Mutating a minibinder against a YtxH domain-containing protein

The target is a YtxH domain-containing protein from Flavobacteriaceae.

Target sequence: MKKTVFTLAMLFALSTSFVSCREEANKAEDKMEQAEENMEDAADDMEDAAEDAANDMEDAAEDTENSLKNAVNETGDAIENAANETGDAIENAANETGEAVNKAAKEVKETVDGDK

Starting binder sequence: SEELRRVRRRIIRVREAIFKQLRRLDRVEAILQRLLDRQGDSDSEIARMLRRNIRKVDRSQRFDRRGLRFLRDELELVEAAIRAQQ

Predicted structure:
Amino acid sequence: MKKTVFTLAMLFALSTSFVSCREEANKAEDKMEQAEENMEDAADDMEDAAEDAANDMEDAAEDTENSLKNAVNETGDAIENAANETGDAIENAANETGEAVNKAAKEVKETVDGDK
Amino acid sequence: SEELRRVRRRIIRVREAIFKQLRRLDRVEAILQRLLDRQGDSDSEIARMLRRNIRKVDRSQRFDRRGLRFLRDELELVEAAIRAQQ
């Protein structure tokens, strides 16, 4: 009774140290697919921002100090945004896994109870 | 079930996206380090901003590596559930 539920609860508690927020949704499977898309978009944005900042930094070595500072700040913001989108994807993966495993455990239990 | 196999595939794709992000972070760090090396004054405002961003990259990479380990454990859980249903 308690060990399996306790283990899943501990895994969920550990995942919340990874992200601070959990939201309930009507379509858990669609949320995970959306999280993948958001993460891919964030990764592309991060690389694009980093390349833009690198080009600006190389150009700004010949330009004003303010242009270089702006490019460096923009790079830092993109790194933070990519980290946030990665955290969201991981949280959604954890939630969808928990729901799918719980459903599977119930199906196995019902099959065993039904045979006896 | 089909749901468990779909979740397994999506976990694998998220892990692949994290590996891709780690490679992109390596490239960003290399760029930032190269620009930092070109700063003549190691205590300039721009040098400090560059070092701050390099620290952000390092923290993001550590977060990503923890995420990969966590998702590996989740993948093992889903795979065990699939075997239990067979």
């Amino acid at each position: 009774m308690k060990k399996t539920v306790f283990t899943l609860a501990m895994l969920f508690a550990l995942s919340t140290s990874f992200v601070s927020c959990r939201e309930e949704a009507n379509k858990a499977e669609d949320k995970m697919e959306q999280a993948e898309e958001n993460m891919e978009d964030a990764a592309d944005d991060m690389e694009d921002a980093a390349e833009d900042a690198a080009n600006d930094m190389e150009d700004a070595a010949e330009d004003t100090e303010n242009s270089l500072k702006n490019a460096v700040n923009e790079t830092g913001d993109a790194i933070e945004n990519a980290a946030n989108e990665t955290g969201d994807a991981i949280e959604n993966a954890a939630n969808e896994t928990g729901e799918a495993v719980n459903k599977a455990a119930k199906e196995v239990k019902e099959t065993v109870d039904g045979d006896k | 079930s089909e749901e468990l196999r779909r979740v397994r595939r999506r976990i694998i794709r998220v892990r692949e996206a994290i590996f891709k992000q780690l490679r992109r972070l390596d490239r960003v760090e290399a760029i930032l380090q190269r620009l930092l090396d070109r700063q003549g004054d190691s205590d300039s405002e721009i040098a400090r901003m560059l070092r701050r961003n390099i620290r952000k990259v390092d923290r993001s990479q550590r977060f990503d590596r923890r995420g990969l380990r966590f998702l590996r454990d989740e993948l093992e859980l889903v795979e065990a559930a699939i075997r239990a249903q067979q």

Every structure and outcome here is a computed prediction, and none has been measured in an experiment.

1. In the starting binder, the first template, Ile46 rests on the target's Leu68 and Lys69, Met49 meets its Lys69 and Val72, and Arg38 grazes its Glu58. Would R38N, I46K and M49H compromise the binder's hold? Probably so, and the template stays. The mutant cannot be placed reliably, perhaps because polar side chains suit the target's greasy Leu68 and Val72 poorly.

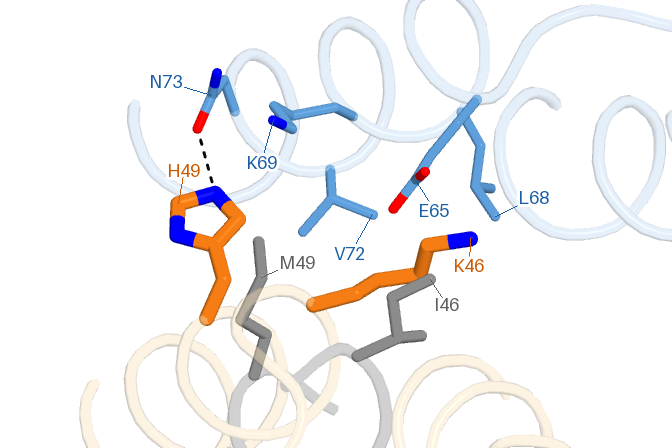
M49H and I46K near target Leu68, Lys69 and Val72, with old side chains gray, new ones orange and target residues blue. Only one of the repeated predictions is pictured each time, with dashes for its possible hydrogen bonds; the description keeps to bonds found in a majority of the models.

2. Binder Glu3 lies near the target's like-charged Glu29, Val7 touches its Glu96 and Ala100, and Gln21 hydrogen-bonds to its Thr86. How should E3K, V7M and Q21Y compare with the template? Binding is likely impaired. No dependable complex emerges; the bulk of methionine or tyrosine may outweigh any relief of charge repulsion.

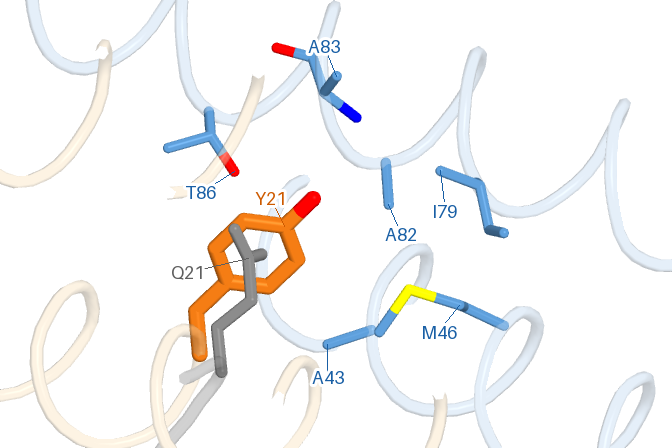
Q21Y among target Ala43, Met46 and Thr86.

3. Binder Gln21 bonds to target Thr86, Met49 covers target Lys69 and Val72, and Arg24 grips target Ala43 while forming salt bridges with Asp44 and Glu47. Do Q21L, R24A and M49I destabilize the association? Yes, it is predicted to be far less stable. The mutant's placement is uncertain, and small alanine plausibly offers little to replace arginine's contacts.

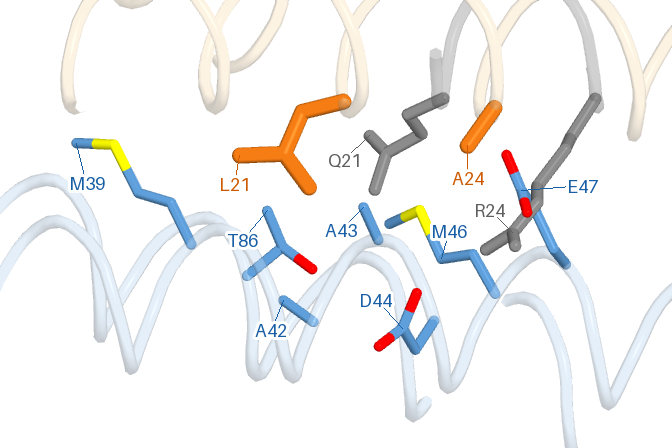
R24A and Q21L near target Asp44, Glu47 and Thr86.

4. Binder Arg10 touches the target's Glu29 and Met32 and pairs with its Glu33 and Glu96. Asp64 and Gln85 only brush the target, around Thr86 and Ala104 respectively. Do R10H, D64H and Q85S make a better, worse or equivalent binder? A better one, by prediction, and it becomes the template. His10 nestles against target Met32, Glu36 and Ala93, hydrogen-bonding to Glu36 and Asn92. His64 replaces Gln21 as the partner of target Thr86, and Ser85 makes no lasting contact. Compact His10 may help by linking two separate stretches of the target.

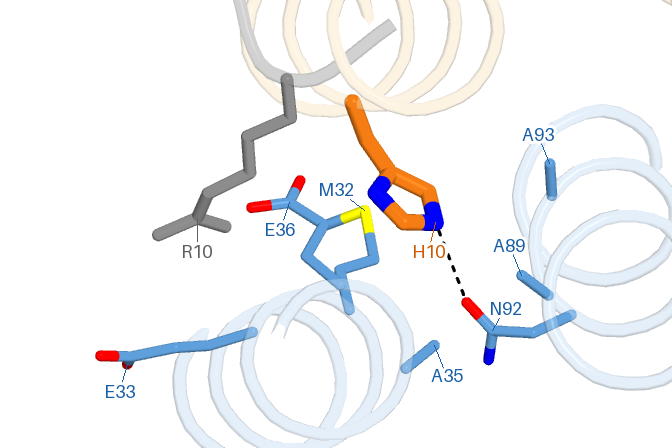
R10H among target Met32, Glu36, Asn92 and Ala93.

5. Binder Ala17 touches target Met39, while Ile11 skims target Ala93 and Thr97, and Lys20 hardly reaches target Glu40. What word describes the expected effect of I11V, A17L and K20R on binding? Improvement, so all three carry forward. Leu17 spreads across target Glu36, Met39 and Glu40, the binder's Arg20 and Arg13 both pair with that Glu40, and Val11 remains marginal. Leucine probably fills space that alanine leaves empty.

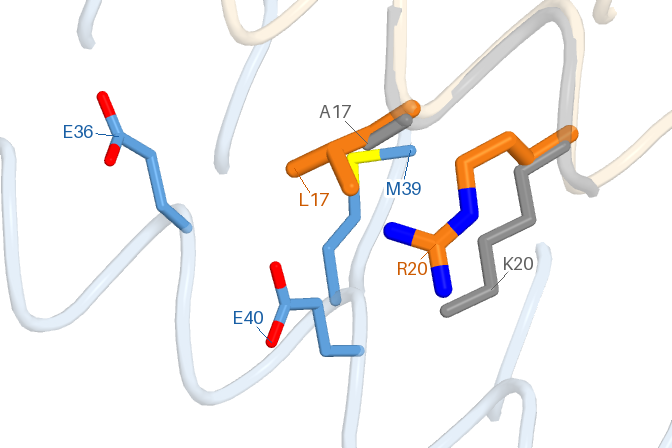
A17L and K20R beside target Glu36, Met39 and Glu40.

6. Binder Arg24 pairs with target Asp44 and Glu47, Arg38 pairs with target Glu58, and Ala81 sits against target Val101. Would R24Y, R38Y and A81E loosen the binder's hold? Yes, severely in the prediction, and the template stands. No trustworthy arrangement is found. Removing two positive charges and adding a negative one probably works against so acidic a target.

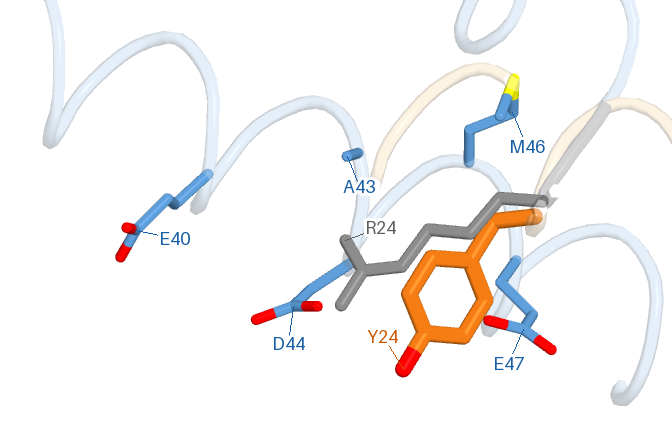
R24Y, laid onto the earlier design's pose, near target Ala43, Asp44 and Glu47.

7. Binder Leu4 contacts target Ala100, Val101 and Ala104; Val7 contacts target Glu96 and Thr97; Arg24 retains its salt bridges. Where would L4I, V7M and R24M leave binding relative to the template? Likely weaker. Met24 lies along target Met46 and Glu47, but Ile4 keeps only target Ala100, and Met7 only target Glu96. Binder His10 also loses target Asn92 and Ala93, suggesting a poorer fit at this end of the first helix.

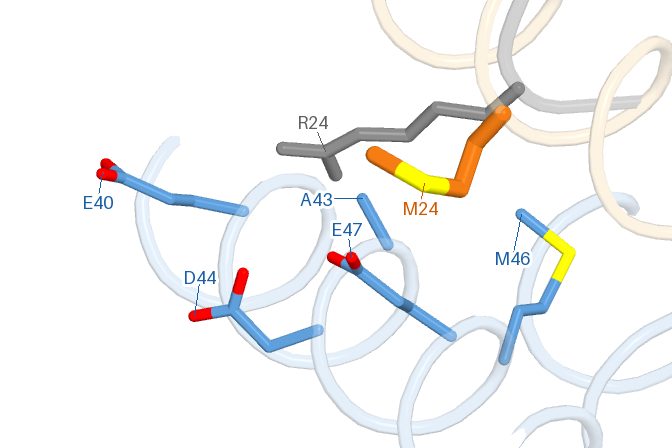
R24M beside target Asp44, Met46 and Glu47.

8. Binder Arg13 touches target Glu36 and pairs with Glu40, and Arg24 pairs with target Asp44 and Glu47. Ile46 rests on target Leu68 and Lys69, while Glu74 grazes target Ala94 and Thr97. Do R13T, R24L, I46L and E74R make the association less stable? No, its modelled stability rises, and this mutant becomes the template. Leu24 covers target Ala43, Met46 and Glu47, Arg74 settles onto target Ala94 and Thr97, and Thr13 and Leu46 preserve their predecessors' packing. Well-fitted nonpolar contact may repay the lost salt bridges, although no mutation is tested alone.

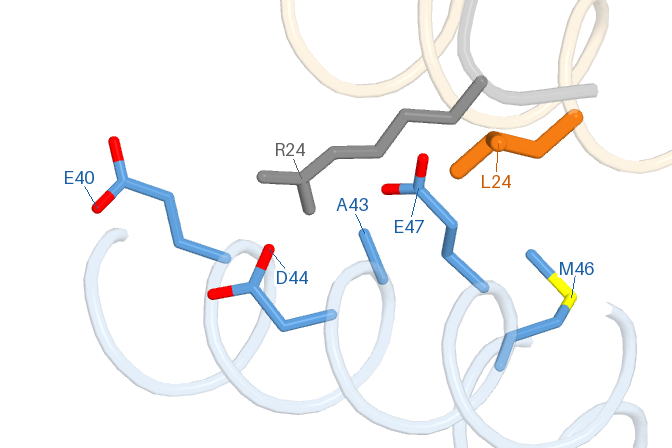
R24L against target Ala43, Met46 and Glu47.

9. Binder Gln21 touches target Met46 and hydrogen-bonds to the target's Thr86 and Met39 backbone. Phe70 covers target Ile90 and Ala94, and Arg66 has no steady partner. Is the mutant with Q21I, R66S and F70I better, worse or equivalent? It is predicted to bind better and takes over as template. Ile21 keeps target Met46, Ile70 keeps target Ile90, and Ser66 stays free. Elsewhere the first helix gains contacts with target Ala43, Ala53 and Thr75 as the second sheds some, so the benefit may lie in how the binder sits overall.

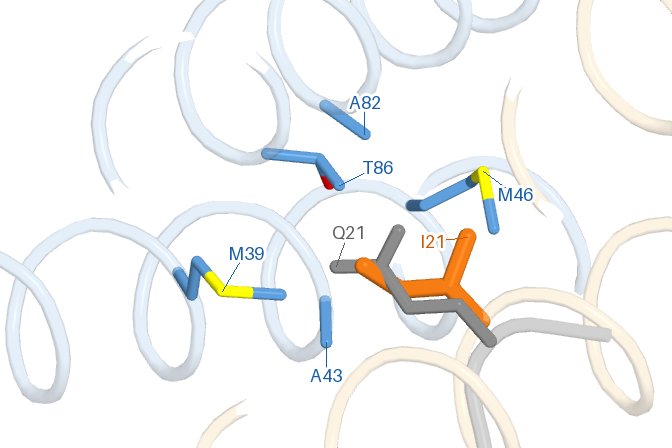
Q21I among target Met39, Met46 and Thr86.

10. Binder His10 links target Glu36 and Asn92, Thr13 touches that Glu36, and Leu46 meets target Leu68 and Lys69. What should H10R, T13R and L46I bring for binding? Decline, predicted to be steep. Arg10 pairs with target Glu29 and Glu33, Arg13 pairs with target Glu36 and Glu40, and Ile46 adds target Glu65. The extra salt bridges apparently cannot replace histidine's fit, perhaps because water competes for exposed charges.

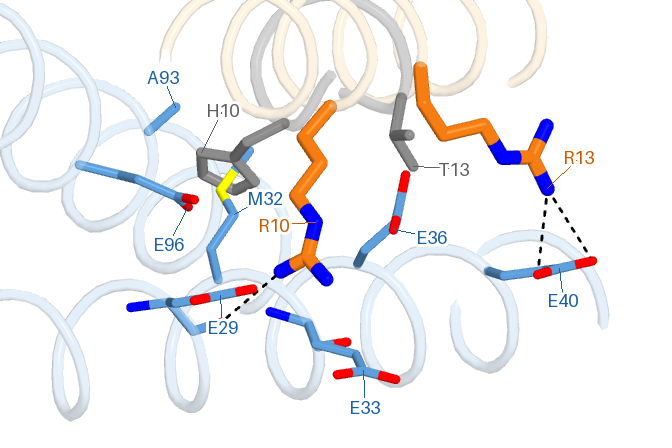
H10R and T13R near target Glu29, Glu33, Glu36 and Glu40.

11. Binder Arg20 now pairs with target Asp44 and Glu47, Arg27 shares that Glu47, and Val11 skims target Ala93 and Thr97. Would V11Q, R20S and R27H weaken the hold? Yes, the computed loss is large. Gln11 hydrogen-bonds to the target's Thr97 and Ala93 backbone, but Ser20 and His27 lose steady contact, and His10 releases target Asn92. The arginines may anchor the acidic patch, or glutamine may disturb its neighbor.

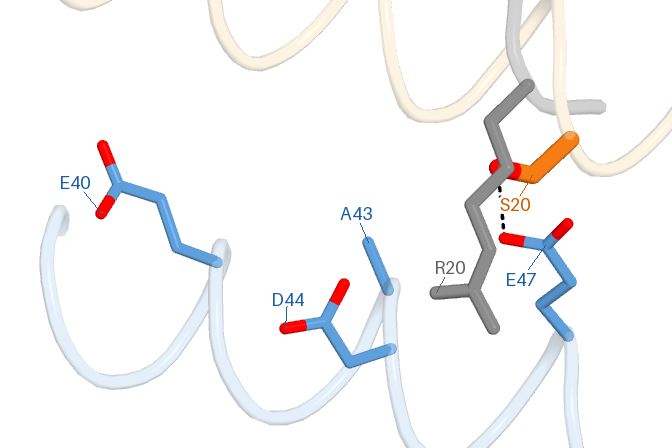
R20S near target Ala43, Asp44 and Glu47.

12. Binder Leu4 lies on target Ala100, Val101 and Ala104, Leu24 on target Ala43, Met46 and Glu47, and Ile70 on target Ile90. How would L4F, L24K and I70W fare against the template? Binding is likely much impaired. Both aromatics retain the old partners, while Lys24 trades target Met46 for salt bridges to Asp44 and Glu47. Binder His10 loses target Asn92 and Ala93. Lost nonpolar packing or displacement by the larger rings could be responsible.

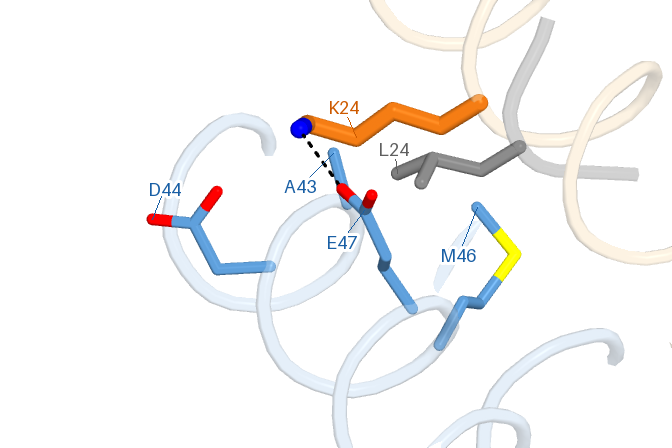
L24K beside target Asp44, Met46 and Glu47.

13. Binder His10 bonds to target Glu36 and Asn92, Arg20 engages target Ala43, Asp44 and Glu47, and Arg74 leans on target Ala94 and Thr97. Do H10R, R20K and R74Q destabilize the complex? Yes, according to the prediction. Arg10 touches target Met32 and Glu36 without those hydrogen bonds, Lys20 keeps only target Asp44, and Gln74 only target Ala94. Each replacement engages less of the target, so the cost may be shared.

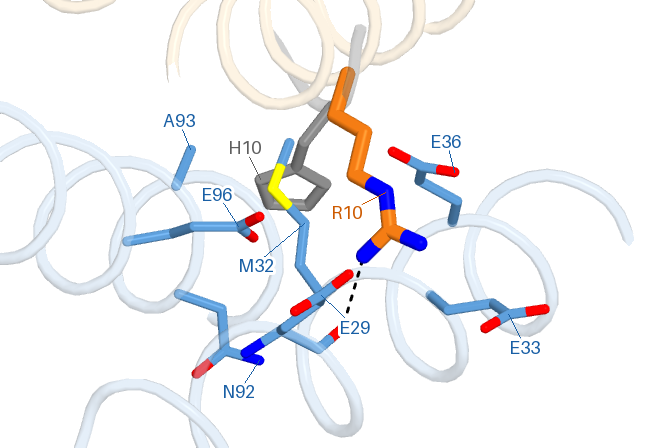
H10R among target Met32, Glu36 and Asn92.

14. Binder Thr13 touches target Glu36, Lys56 pairs with target Glu80, and Phe63 lies across target Ala83, Thr86 and Gly87. Do T13G, K56Y and F63Q give a better, worse or equivalent binder? A far worse one is predicted. All three new residues scarcely reach the target. Its small alanine and glycine probably offer a shelf for the phenyl ring, and glycine in the binder may also weaken the first helix.

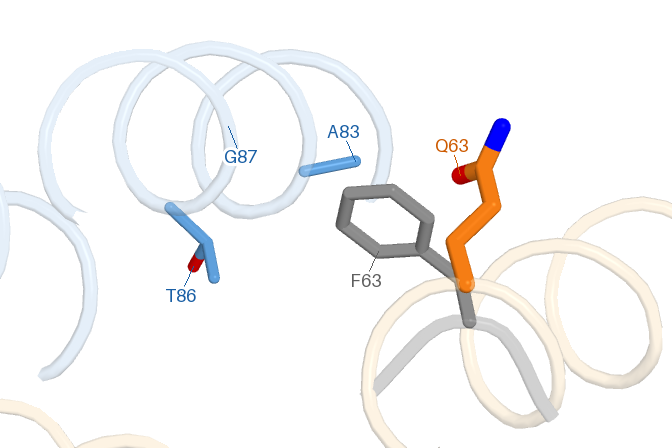
F63Q opposite target Ala83, Thr86 and Gly87.

15. Binder Glu3 touches target Ala100 and pairs with Lys103, Arg6 pairs with target Glu29, and Arg34 rests on target Met57. What binding change is expected from E3L, R6H and R34L? None, or nearly none, and the template is retained. Leu3 keeps target Ala100, His6 meets target Glu29 and Met32, and Leu34 keeps target Met57. These outlying salt bridges appear replaceable by packing.

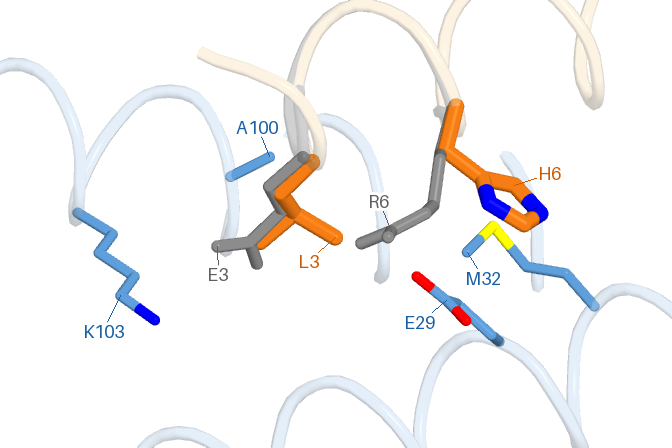
E3L and R6H near target Glu29, Met32, Ala100 and Lys103.

16. Binder Val7 meets target Glu96 and Thr97, and Leu24 covers target Ala43, Met46 and Glu47. Arg38 bonds to the backbone of target Met57, and Leu46 touches target Leu68 and Lys69. Would V7I, L24V, R38Y and L46E compromise the hold? Yes, the predicted hold is far weaker. With no reliable structure, contacts cannot explain why, though a charge beside target Leu68 may be unwelcome, as with I46K.

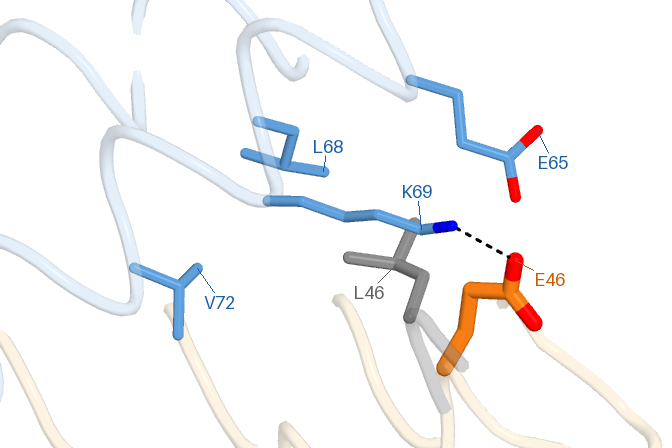
L46E near target Glu65, Leu68, Lys69 and Val72.

17. Binder Val7 sits against target Glu96 and Thr97, His10 bonds to target Glu36 and Asn92, and His64 bonds to target Thr86. How should V7F, H10F and H64L compare with the template? Binding is likely to be greatly impaired, and the template stays. The mutant finds no convincing position. Phenylalanine and leucine side chains cannot make the histidines' hydrogen bonds, and a ring at position 7 may crowd the interface.

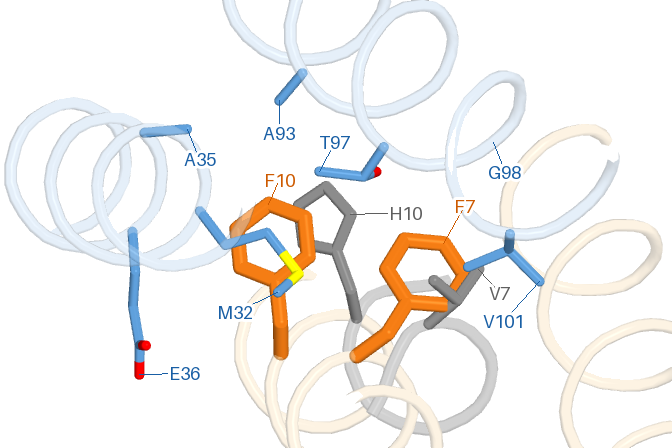
H10F and V7F near target Met32, Glu36, Ala93 and Thr97.

The best design is mutant 9, which accumulates the mutations of mutants 4, 5, 8 and 9. Its interface is modelled with confidence, and it is predicted to bind far better than the start.

Final sequence: SEELRRVRRHVITVRELIFRILRLLDRVEAILQRLLDRQGDSDSELARMLRRNIRKVDRSQRFHRSGLRILRDRLELVEAAIRASQ

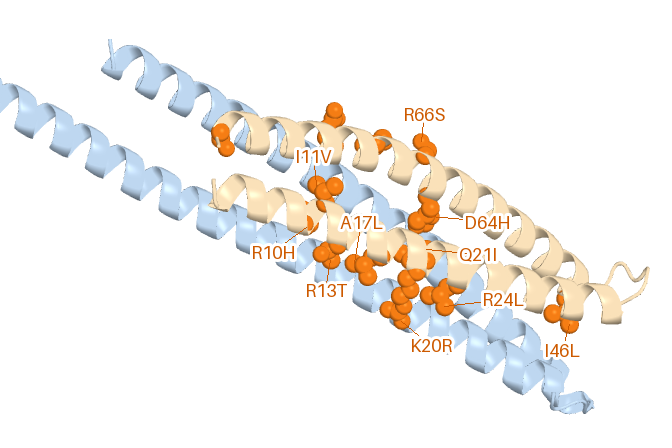
The final complex, with the target pale blue, the binder pale orange and side chains that differ from the start as orange spheres.

The predictions favor a binder whose two helices cover this acidic target's nonpolar patches, although the mutations come in groups and individual roles remain inferences. On the first helix they favor Leu4 against target Val101, Leu17 against target Met39, and Ile21 and Leu24 against target Met46. On the second they favor Leu46 by target Leu68, Phe63 over target Gly87, and Ile70 on target Ile90. Shape seems to matter too, since mutants with leucine at binder position 21, or alanine, valine, methionine or tyrosine at 24, all fare worse.

Polar side chains are favored at particular sites: His10 between target Glu36 and Asn92, His64 at target Thr86, Arg20 and Arg27 at the target's Asp44 and Glu47 patch, Lys56 at target Glu80, and Arg74 along target Ala94 and Thr97. The predictions argue against a charge at binder position 46, anything larger than valine at 7, and giving up His10 or Leu24 merely to add salt bridges.